The target is a CopG family ribbon-helix-helix protein from the TACK group.

Target sequence: MIMKTTEVVSARLPKERVRLLEKIAKEEKVDKSTILDRALEHYMREWRLKKAIESYREGMVTLSRAAEIAGVSVWEMIDILAQRKIQSQYDVEDLEEDLKALIHEETE

Starting binder sequence: SRERLHRAASEILEPIYYVIKIHGVPVNEEIASIFNAAKSQVENGGDPKDALEKLKSVAKMLVEEAKGKPKAQRALRAIISAIEILTQ

The two are predicted to dock like this:
Amino acid sequence: MIMKTTEVVSARLPKERVRLLEKIAKEEKVDKSTILDRALEHYMREWRLKKAIESYREGMVTLSRAAEIAGVSVWEMIDILAQRKIQSQYDVEDLEEDLKALIHEETE
Amino acid sequence: SRERLHRAASEILEPIYYVIKIHGVPVNEEIASIFNAAKSQVENGGDPKDALEKLKSVAKMLVEEAKGKPKAQRALRAIISAIEILTQ
């Protein structure tokens, strides 16, 4: 017996929202579940980014680890942090230590 | 070896980008052009020693652009020193 990779989630929504959902689905030529899945994916992506930024700002994770949590590249993470003016726990001393580690690894 | 220099060049790109974006060091067209050329060399398997020389030039120019930002200048000088050691 092959198990399916999907599960059902049920929610009670205001009628006006359901009507709009039906209109959007028709206009975009997809079913309602596709619209709901896209909305949930967007919300979860923003939630992961929020958690990554919180952990990074608090000094709990490295820049690289924060990018992993957020599901973005390190370059994208740098841009996001700069755009949102997030104060860095990664400071010039940390950069100097990283450069020393790089030199050690590459000149042995 | 070329493989080790390639990894070094790839790893140097991130600290430079970090200083530019997070410390807000101004980037003129000349700096951007050289940085993007070095980045392209790293991404396309170009000569890693030449890429590192370009990145050293970028970092030196950025030190001048970072007047009034002593932490950024210190970081950039550390990057320059690292490149000099790596390319000996």

All structures and binding effects here are computed rather than measured.

## Mutant 1: position 85

Problem: What happens when Ile85→Val shortens a side chain in the binder's helix 4?

Solution: Predicted affinity holds about level, and the starting design stays. Valine rests against the target's Ile103 as isoleucine does, so the extra carbon seems dispensable.

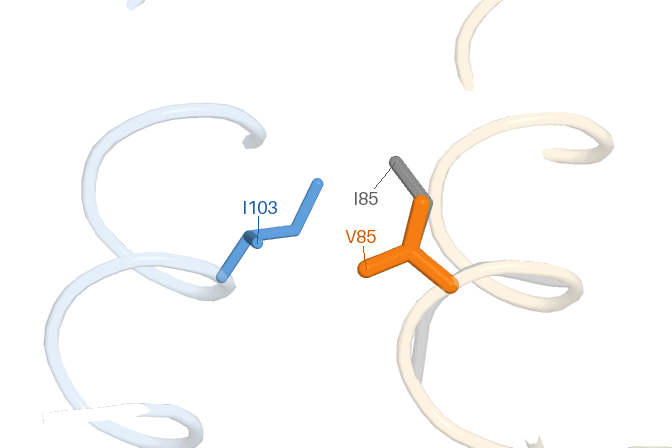
Ile85→Val beside target Ile103, with the old side chain in gray, the new one in orange and the target in blue. In every panel, a dashed line is a polar contact in that particular model; only those that persist from model to model count as bonds in the text.

## Mutant 2: positions 15 and 85

Problem: How does the binder fare with Pro15→Asp in helix 1 and Ile85→Thr in helix 4?

Solution: It ranks better and becomes the best design so far. Asp15 settles against target Leu95, which proline only grazes, while Thr85 keeps the contact with target Ile103. Binder Leu5 gains a backbone hydrogen bond to target Glu106, though binder Arg7 loses its salt bridge there. Removing proline may let helix 1 sit more comfortably, but neither change is tested alone.

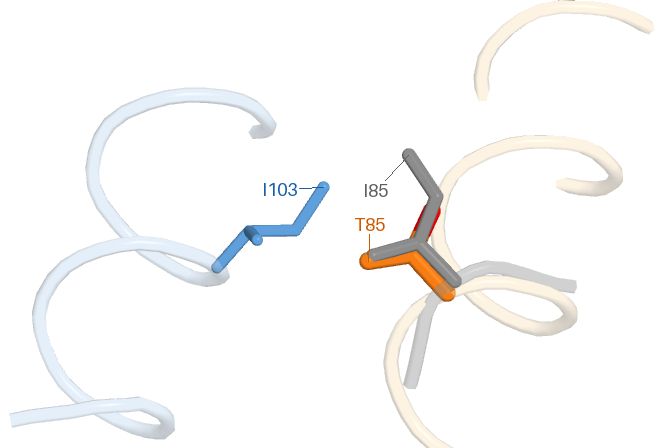
Ile85→Thr next to target Ile103.

## Mutant 3: positions 17 and 53

Problem: What follows from Tyr17→Lys in the binder's helix 1 and Glu53→Leu in helix 3?

Solution: Predicted affinity decreases sharply, and both changes are dropped. Tyr17 lies against target Trp75, Ile78 and Asp79 and hydrogen-bonds to that aspartate, whereas Glu53 has no consistent target partner. Losing the tyrosine is the likelier cause, although the mutant cannot be placed reliably enough to read its contacts.

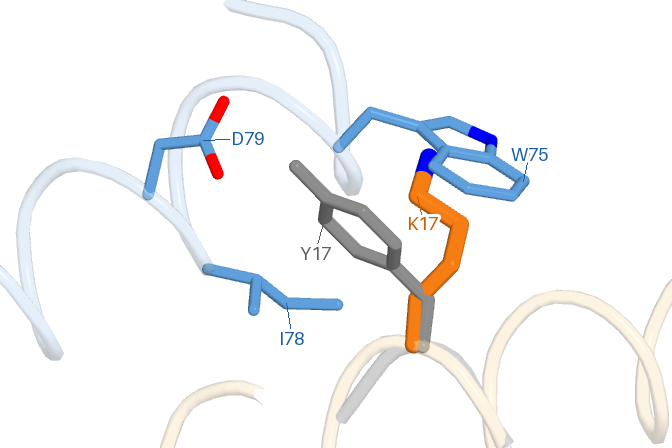
Tyr17→Lys, overlaid on the earlier design's pose, with target Trp75, Ile78 and Asp79.

## Mutant 4: position 4

Problem: Does Arg4→His, early in the binder's helix 1, make a difference?

Solution: It ranks about the same and is not kept. Histidine still touches target Glu106 but lacks arginine's hydrogen bond to the backbone of target Glu105, suggesting that this bond contributes little.

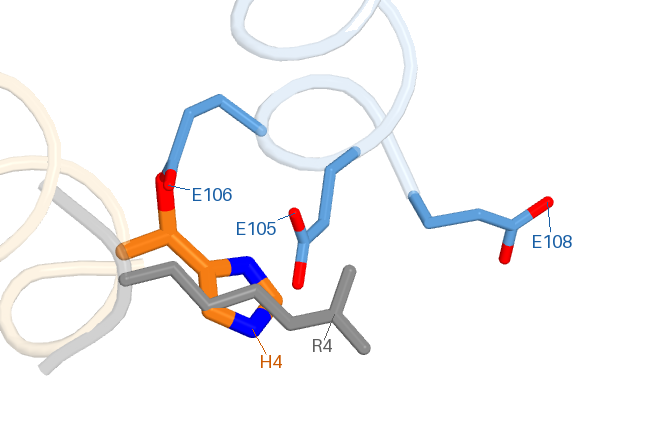
Arg4→His near target Glu105, Glu106 and Glu108.

## Mutant 5: positions 75 and 79

Problem: What do two aromatic changes, Ala75→Phe and Ile79→Tyr, do in the binder's helix 4?

Solution: They are predicted to diminish binding and are discarded. The old side chains only brush the target, while Phe75 meets its Asp91, Val92 and Leu95, and Tyr79 its Leu95 and Leu99. However, the binder's helix 1 loses contacts with target Leu102 and Tyr90. Added bulk on one helix may push its neighbor out of position.

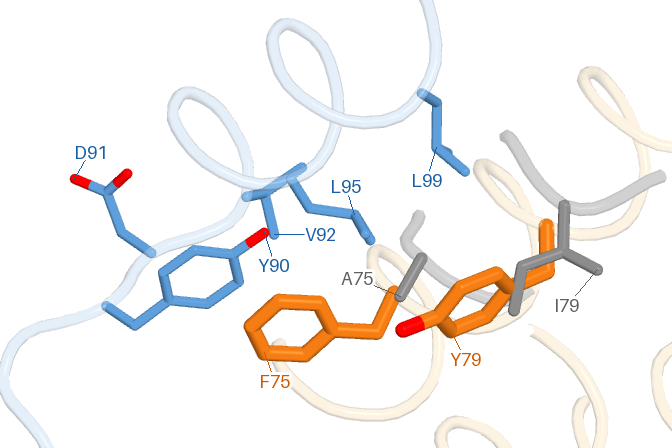
Ala75→Phe and Ile79→Tyr among target Tyr90, Asp91, Val92, Leu95 and Leu99.

## Mutant 6: positions 11 and 13

Problem: What is the effect of Glu11→Gln with Leu13→Ala, both in the binder's helix 1?

Solution: Predicted affinity increases, and both changes carry forward. Position 11 still touches target Leu102, and position 13 target Trp75, so the contacts do not explain the gain. Neutral glutamine may be a better neighbor for leucine than charged glutamate, but the two effects cannot be separated.

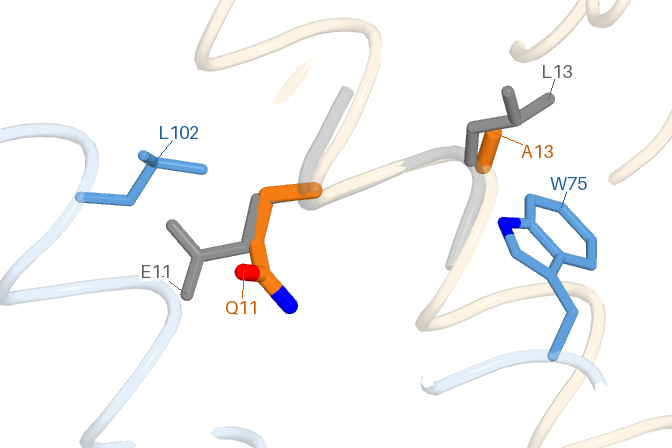
Glu11→Gln and Leu13→Ala with target Leu102 and Trp75.

## Mutant 7: position 14

Problem: How does Glu14→Ile in the binder's helix 1 affect the complex?

Solution: It is predicted to stabilize the complex and joins the best design so far. Both side chains lie against target Val74 and Trp75, but isoleucine probably suits this hydrophobic patch because it covers it without drawing a charge out of water. The gain comes even as binder Ala13 slips away from target Trp75.

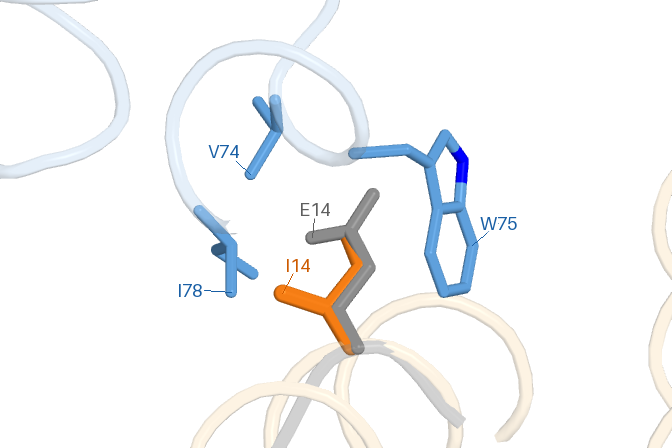
Glu14→Ile beside target Val74, Trp75 and Ile78.

## Mutant 8: positions 5 and 82

Problem: What if the binder takes Leu5→His in helix 1 and Ala82→Trp in helix 4?

Solution: It becomes a far poorer predicted binder, so neither stays. His5 loses leucine's hold on target Glu106. Alanine at 82 touches target Leu99 and Ile103, but tryptophan keeps only Leu99, and binder Ala8 and Ile12 part from target Leu102. The large ring may wedge the helices apart, though His5 could share the blame.

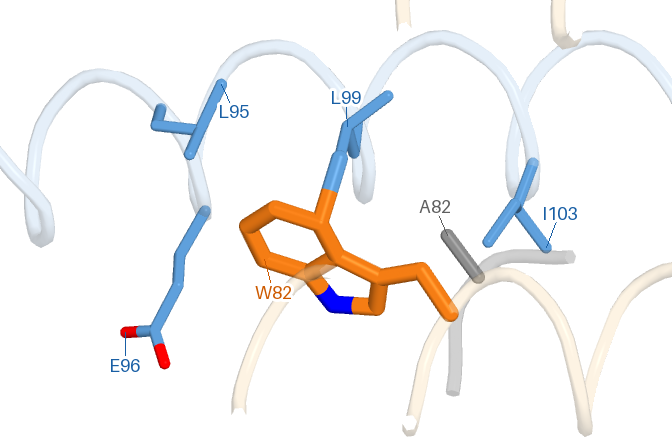
Binder Ala82→Trp with target Leu95, Glu96, Leu99 and Ile103.

## Mutant 9: position 12

Problem: Does the trim Ile12→Val matter in the binder's helix 1?

Solution: Predicted binding is essentially unchanged, and isoleucine stays. Valine hardly reaches target Leu102, which isoleucine presses against, so this contact alone appears to carry little weight.

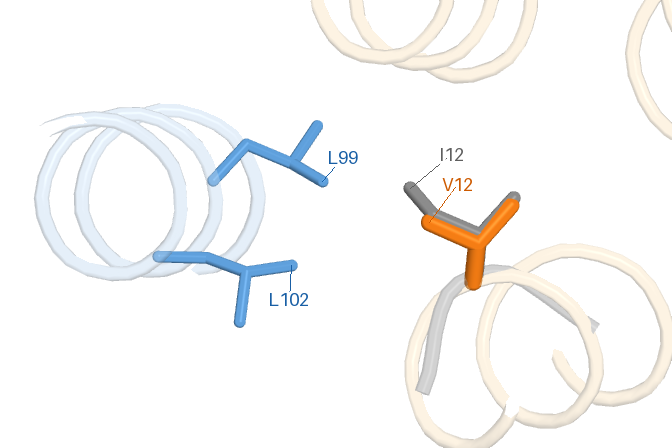
Ile12→Val near target Leu99 and Leu102.

## Mutant 10: positions 13 and 85

Problem: How does the binder respond to Ala13→Met in helix 1 and Thr85→Tyr in helix 4?

Solution: It ranks about level with the best design so far, which stands. Methionine makes fuller contact with target Trp75, and tyrosine keeps threonine's contact with target Ile103. Meanwhile, binder Ala82 and Leu86 lose touch with target Ile103 and Glu106, respectively, so gains and losses may cancel.

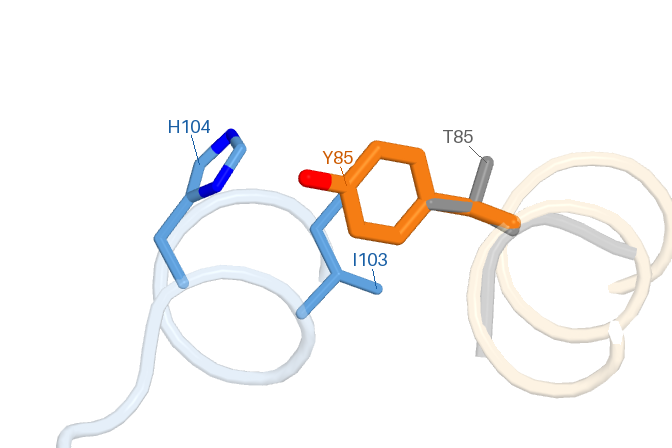
Thr85→Tyr beside target Ile103 and His104.

## Mutant 11: positions 12 and 74

Problem: What comes of Ile12→Phe in the binder's helix 1 and Arg74→Leu in helix 4?

Solution: The pair is predicted to destabilize the complex severely and is rejected. Leu74 still touches target Val92 but cannot form arginine's salt bridges with target Glu93 and Glu96. The bridge from binder Lys71 to target Asp91 also disappears. Phe12 reaches target Leu99 as well as Leu102, while binder Ala8 loses the latter. Lost charge pairing is a plausible cause, perhaps alongside crowding by phenylalanine.

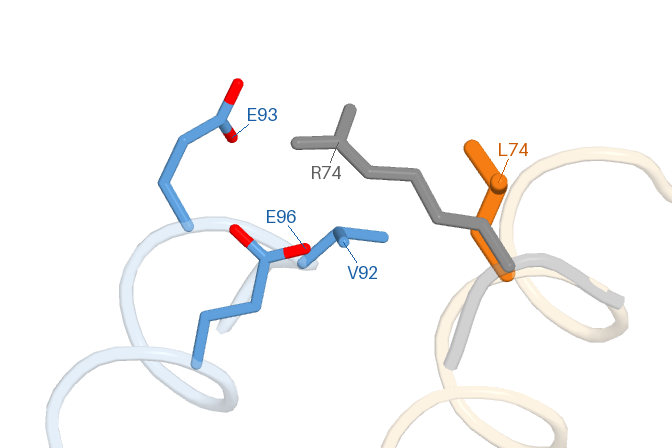
Arg74→Leu with target Val92, Glu93 and Glu96.

## Mutant 12: positions 4 and 5

Problem: What do Arg4→His and Leu5→Tyr do at the start of the binder's helix 1?

Solution: Predicted affinity hardly moves, and neither is adopted. Both positions let go of the target, giving up hydrogen bonds to its Glu105, Glu106 and Glu108, while binder Arg7 gains a salt bridge with target Glu105. Either that bridge compensates or this end of the helix matters little.

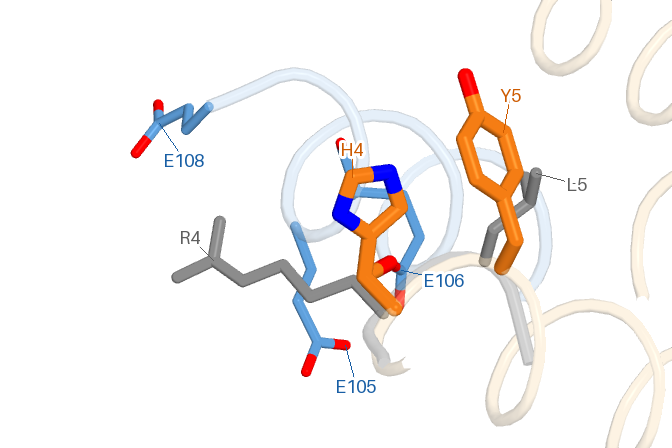
Arg4→His and Leu5→Tyr near target Glu105, Glu106 and Glu108.

## Mutant 13: position 17

Problem: How does Tyr17→Asp, alone in the binder's helix 1, compare?

Solution: It ranks worse, so tyrosine stays. Aspartate touches target Trp75 but loses target Ile78 and the hydrogen bond to target Asp79, placing a negative charge near that acid instead. Binder Phe35 also parts from target Trp75. Reduced packing and charge repulsion probably both contribute.

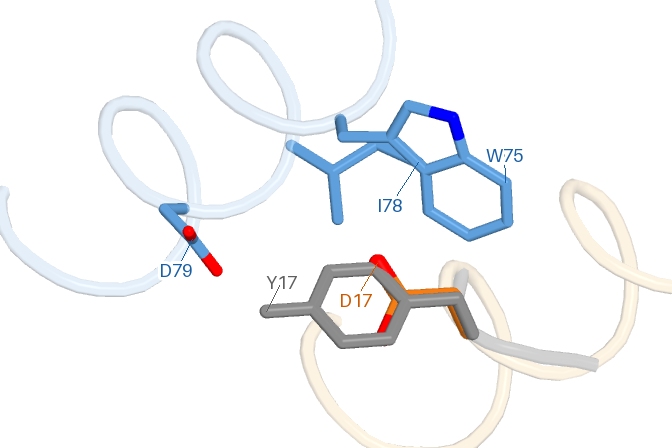
Tyr17→Asp beside target Trp75, Ile78 and Asp79.

## Mutant 14: positions 4 and 17

Problem: What happens with Arg4→Asp and Tyr17→Glu together in the binder's helix 1?

Solution: They are predicted to diminish binding and are set aside. Glu17 retains contact with target Trp75 and Ile78, but trades the hydrogen bond to target Asp79 for an encounter between like charges. Asp4 similarly loses arginine's hydrogen bonds and sits near target Glu106. Repulsion at either site could explain the result.

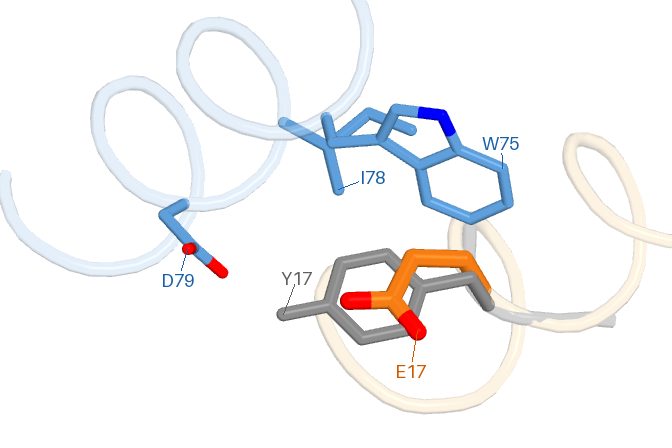
Tyr17→Glu with target Trp75, Ile78 and Asp79.

## Mutant 15: positions 10 and 14

Problem: Do Ser10→Ala and Ile14→Leu in the binder's helix 1 shift the prediction?

Solution: This is a comparable predicted binder, and the best design so far stands. Neither residue at position 10 consistently meets the target, and leucine covers target Val74 and Trp75 as isoleucine does, apparently doing the same job.

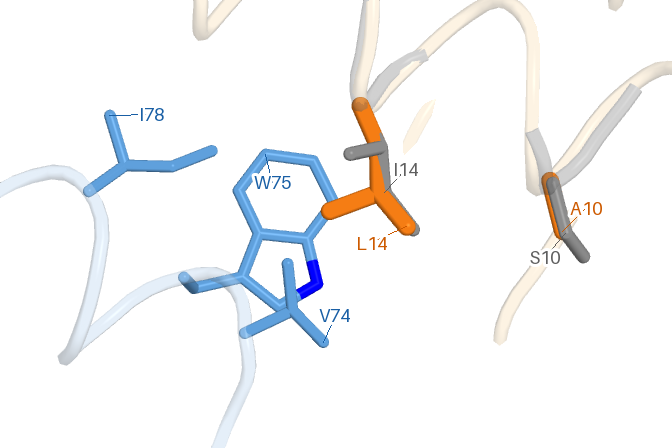
Ile14→Leu and Ser10→Ala with target Val74, Trp75 and Ile78.

## Mutant 16: positions 17 and 79

Problem: Where do Tyr17→Met in helix 1 and Ile79→Leu in helix 4 leave the binder?

Solution: Predicted affinity decreases, and neither is kept. Leu79 preserves the contact with target Leu99. Met17 touches target Trp75 and Ile78 but loses the hydrogen bond to target Asp79, and binder Lys21 no longer rests against target Asp79 and Ala82. Hydrophobic contact alone may be insufficient at position 17, though Leu79 could contribute.

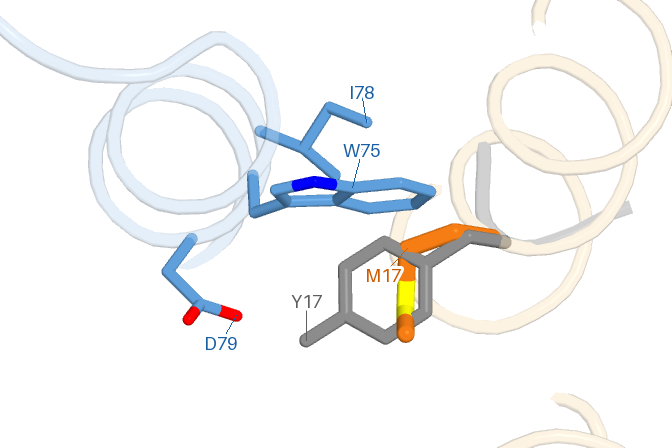
Tyr17→Met near target Trp75, Ile78 and Asp79.

## Mutant 17: position 14

Problem: What does Ile14→Leu do by itself in the binder's helix 1?

Solution: It ranks about the same, and isoleucine remains. Both touch target Val74 and Trp75, suggesting that hydrophobic character matters more here than where the side chain branches.

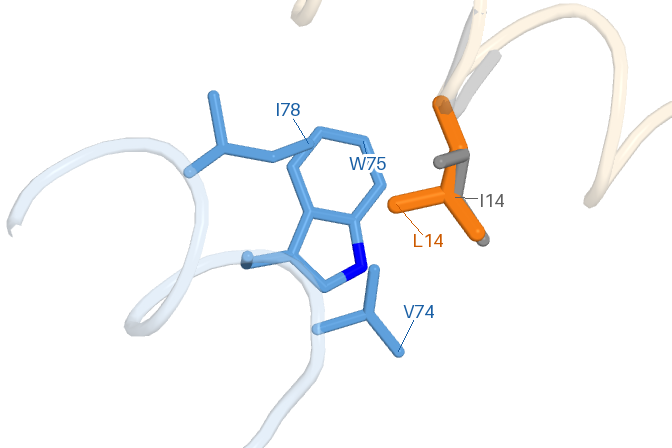
Ile14→Leu beside target Val74, Trp75 and Ile78.

## Mutant 18: positions 8 and 71

Problem: How do Ala8→Gly in the binder's helix 1 and Lys71→Arg in helix 4 play out?

Solution: Predicted binding stays much the same, so neither carries forward. Glycine gives up most of alanine's contact with target Leu102. Arginine keeps lysine's salt bridge to target Asp91, adds one to target Glu93 and touches target Val92, possibly offsetting that loss.

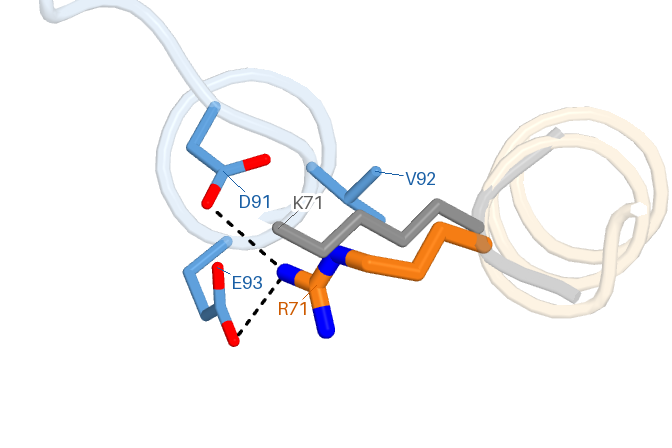
Lys71→Arg with target Asp91, Val92 and Glu93.

## Mutant 19: positions 74 and 82

Problem: What results from Arg74→Met and Ala82→Leu in the binder's helix 4?

Solution: The mutant ranks far worse and is dropped. Methionine keeps target Val92 but forfeits the salt bridges to target Glu93 and Glu96, and binder Lys71 loses its bridge to target Asp91. Leu82 still touches target Leu99 and Ile103, yet binder Ala8 and Ile12 leave target Leu102. These losses echo mutants 11 and 8, so both missing charge and extra bulk may be responsible.

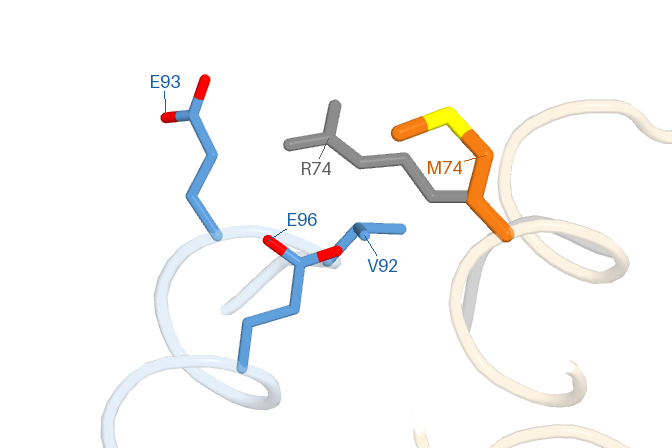
Arg74→Met beside target Val92, Glu93 and Glu96.

## What this target wants

The best design overall is mutant 7, which carries Glu11→Gln, Leu13→Ala, Glu14→Ile, Pro15→Asp and Ile85→Thr. It ranks far better than the start, and its interface is predicted with confidence.

Final binder sequence: SRERLHRAASQIAIDIYYVIKIHGVPVNEEIASIFNAAKSQVENGGDPKDALEKLKSVAKMLVEEAKGKPKAQRALRAIISAIETLTQ

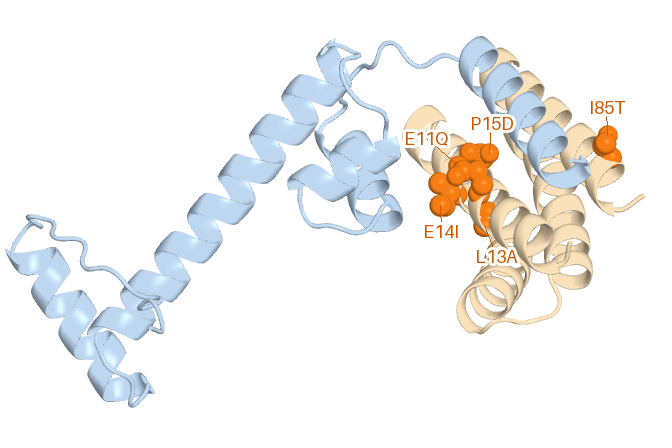
The final complex, with the target in pale blue, the binder in pale orange and side chains that differ from the start as orange spheres.

On the binder's helix 1, the predictions favor isoleucine or leucine at position 14, against target Val74 and Trp75. They also favor tyrosine at 17, which combines a ring against target Trp75 and Ile78 with a hydrogen bond to target Asp79. Every mutant replacing it ranks worse. Binder Asp15 with Thr85, and Gln11 with Ala13, are supported only as pairs.

On helix 4, the predictions favor Arg74, facing target Glu93 and Glu96, and a small alanine at 82, against target Leu99 and Ile103. Both preferences are inferred from paired changes. Binder positions 4, 13 and 85 appear more tolerant.

The predictions argue against putting an acid beside target Asp79, removing the positive charge at binder position 74, enlarging position 82, or placing aromatic rings at both 75 and 79. In these models, such bulk on helix 4 comes with lost contacts between helix 1 and target Leu102.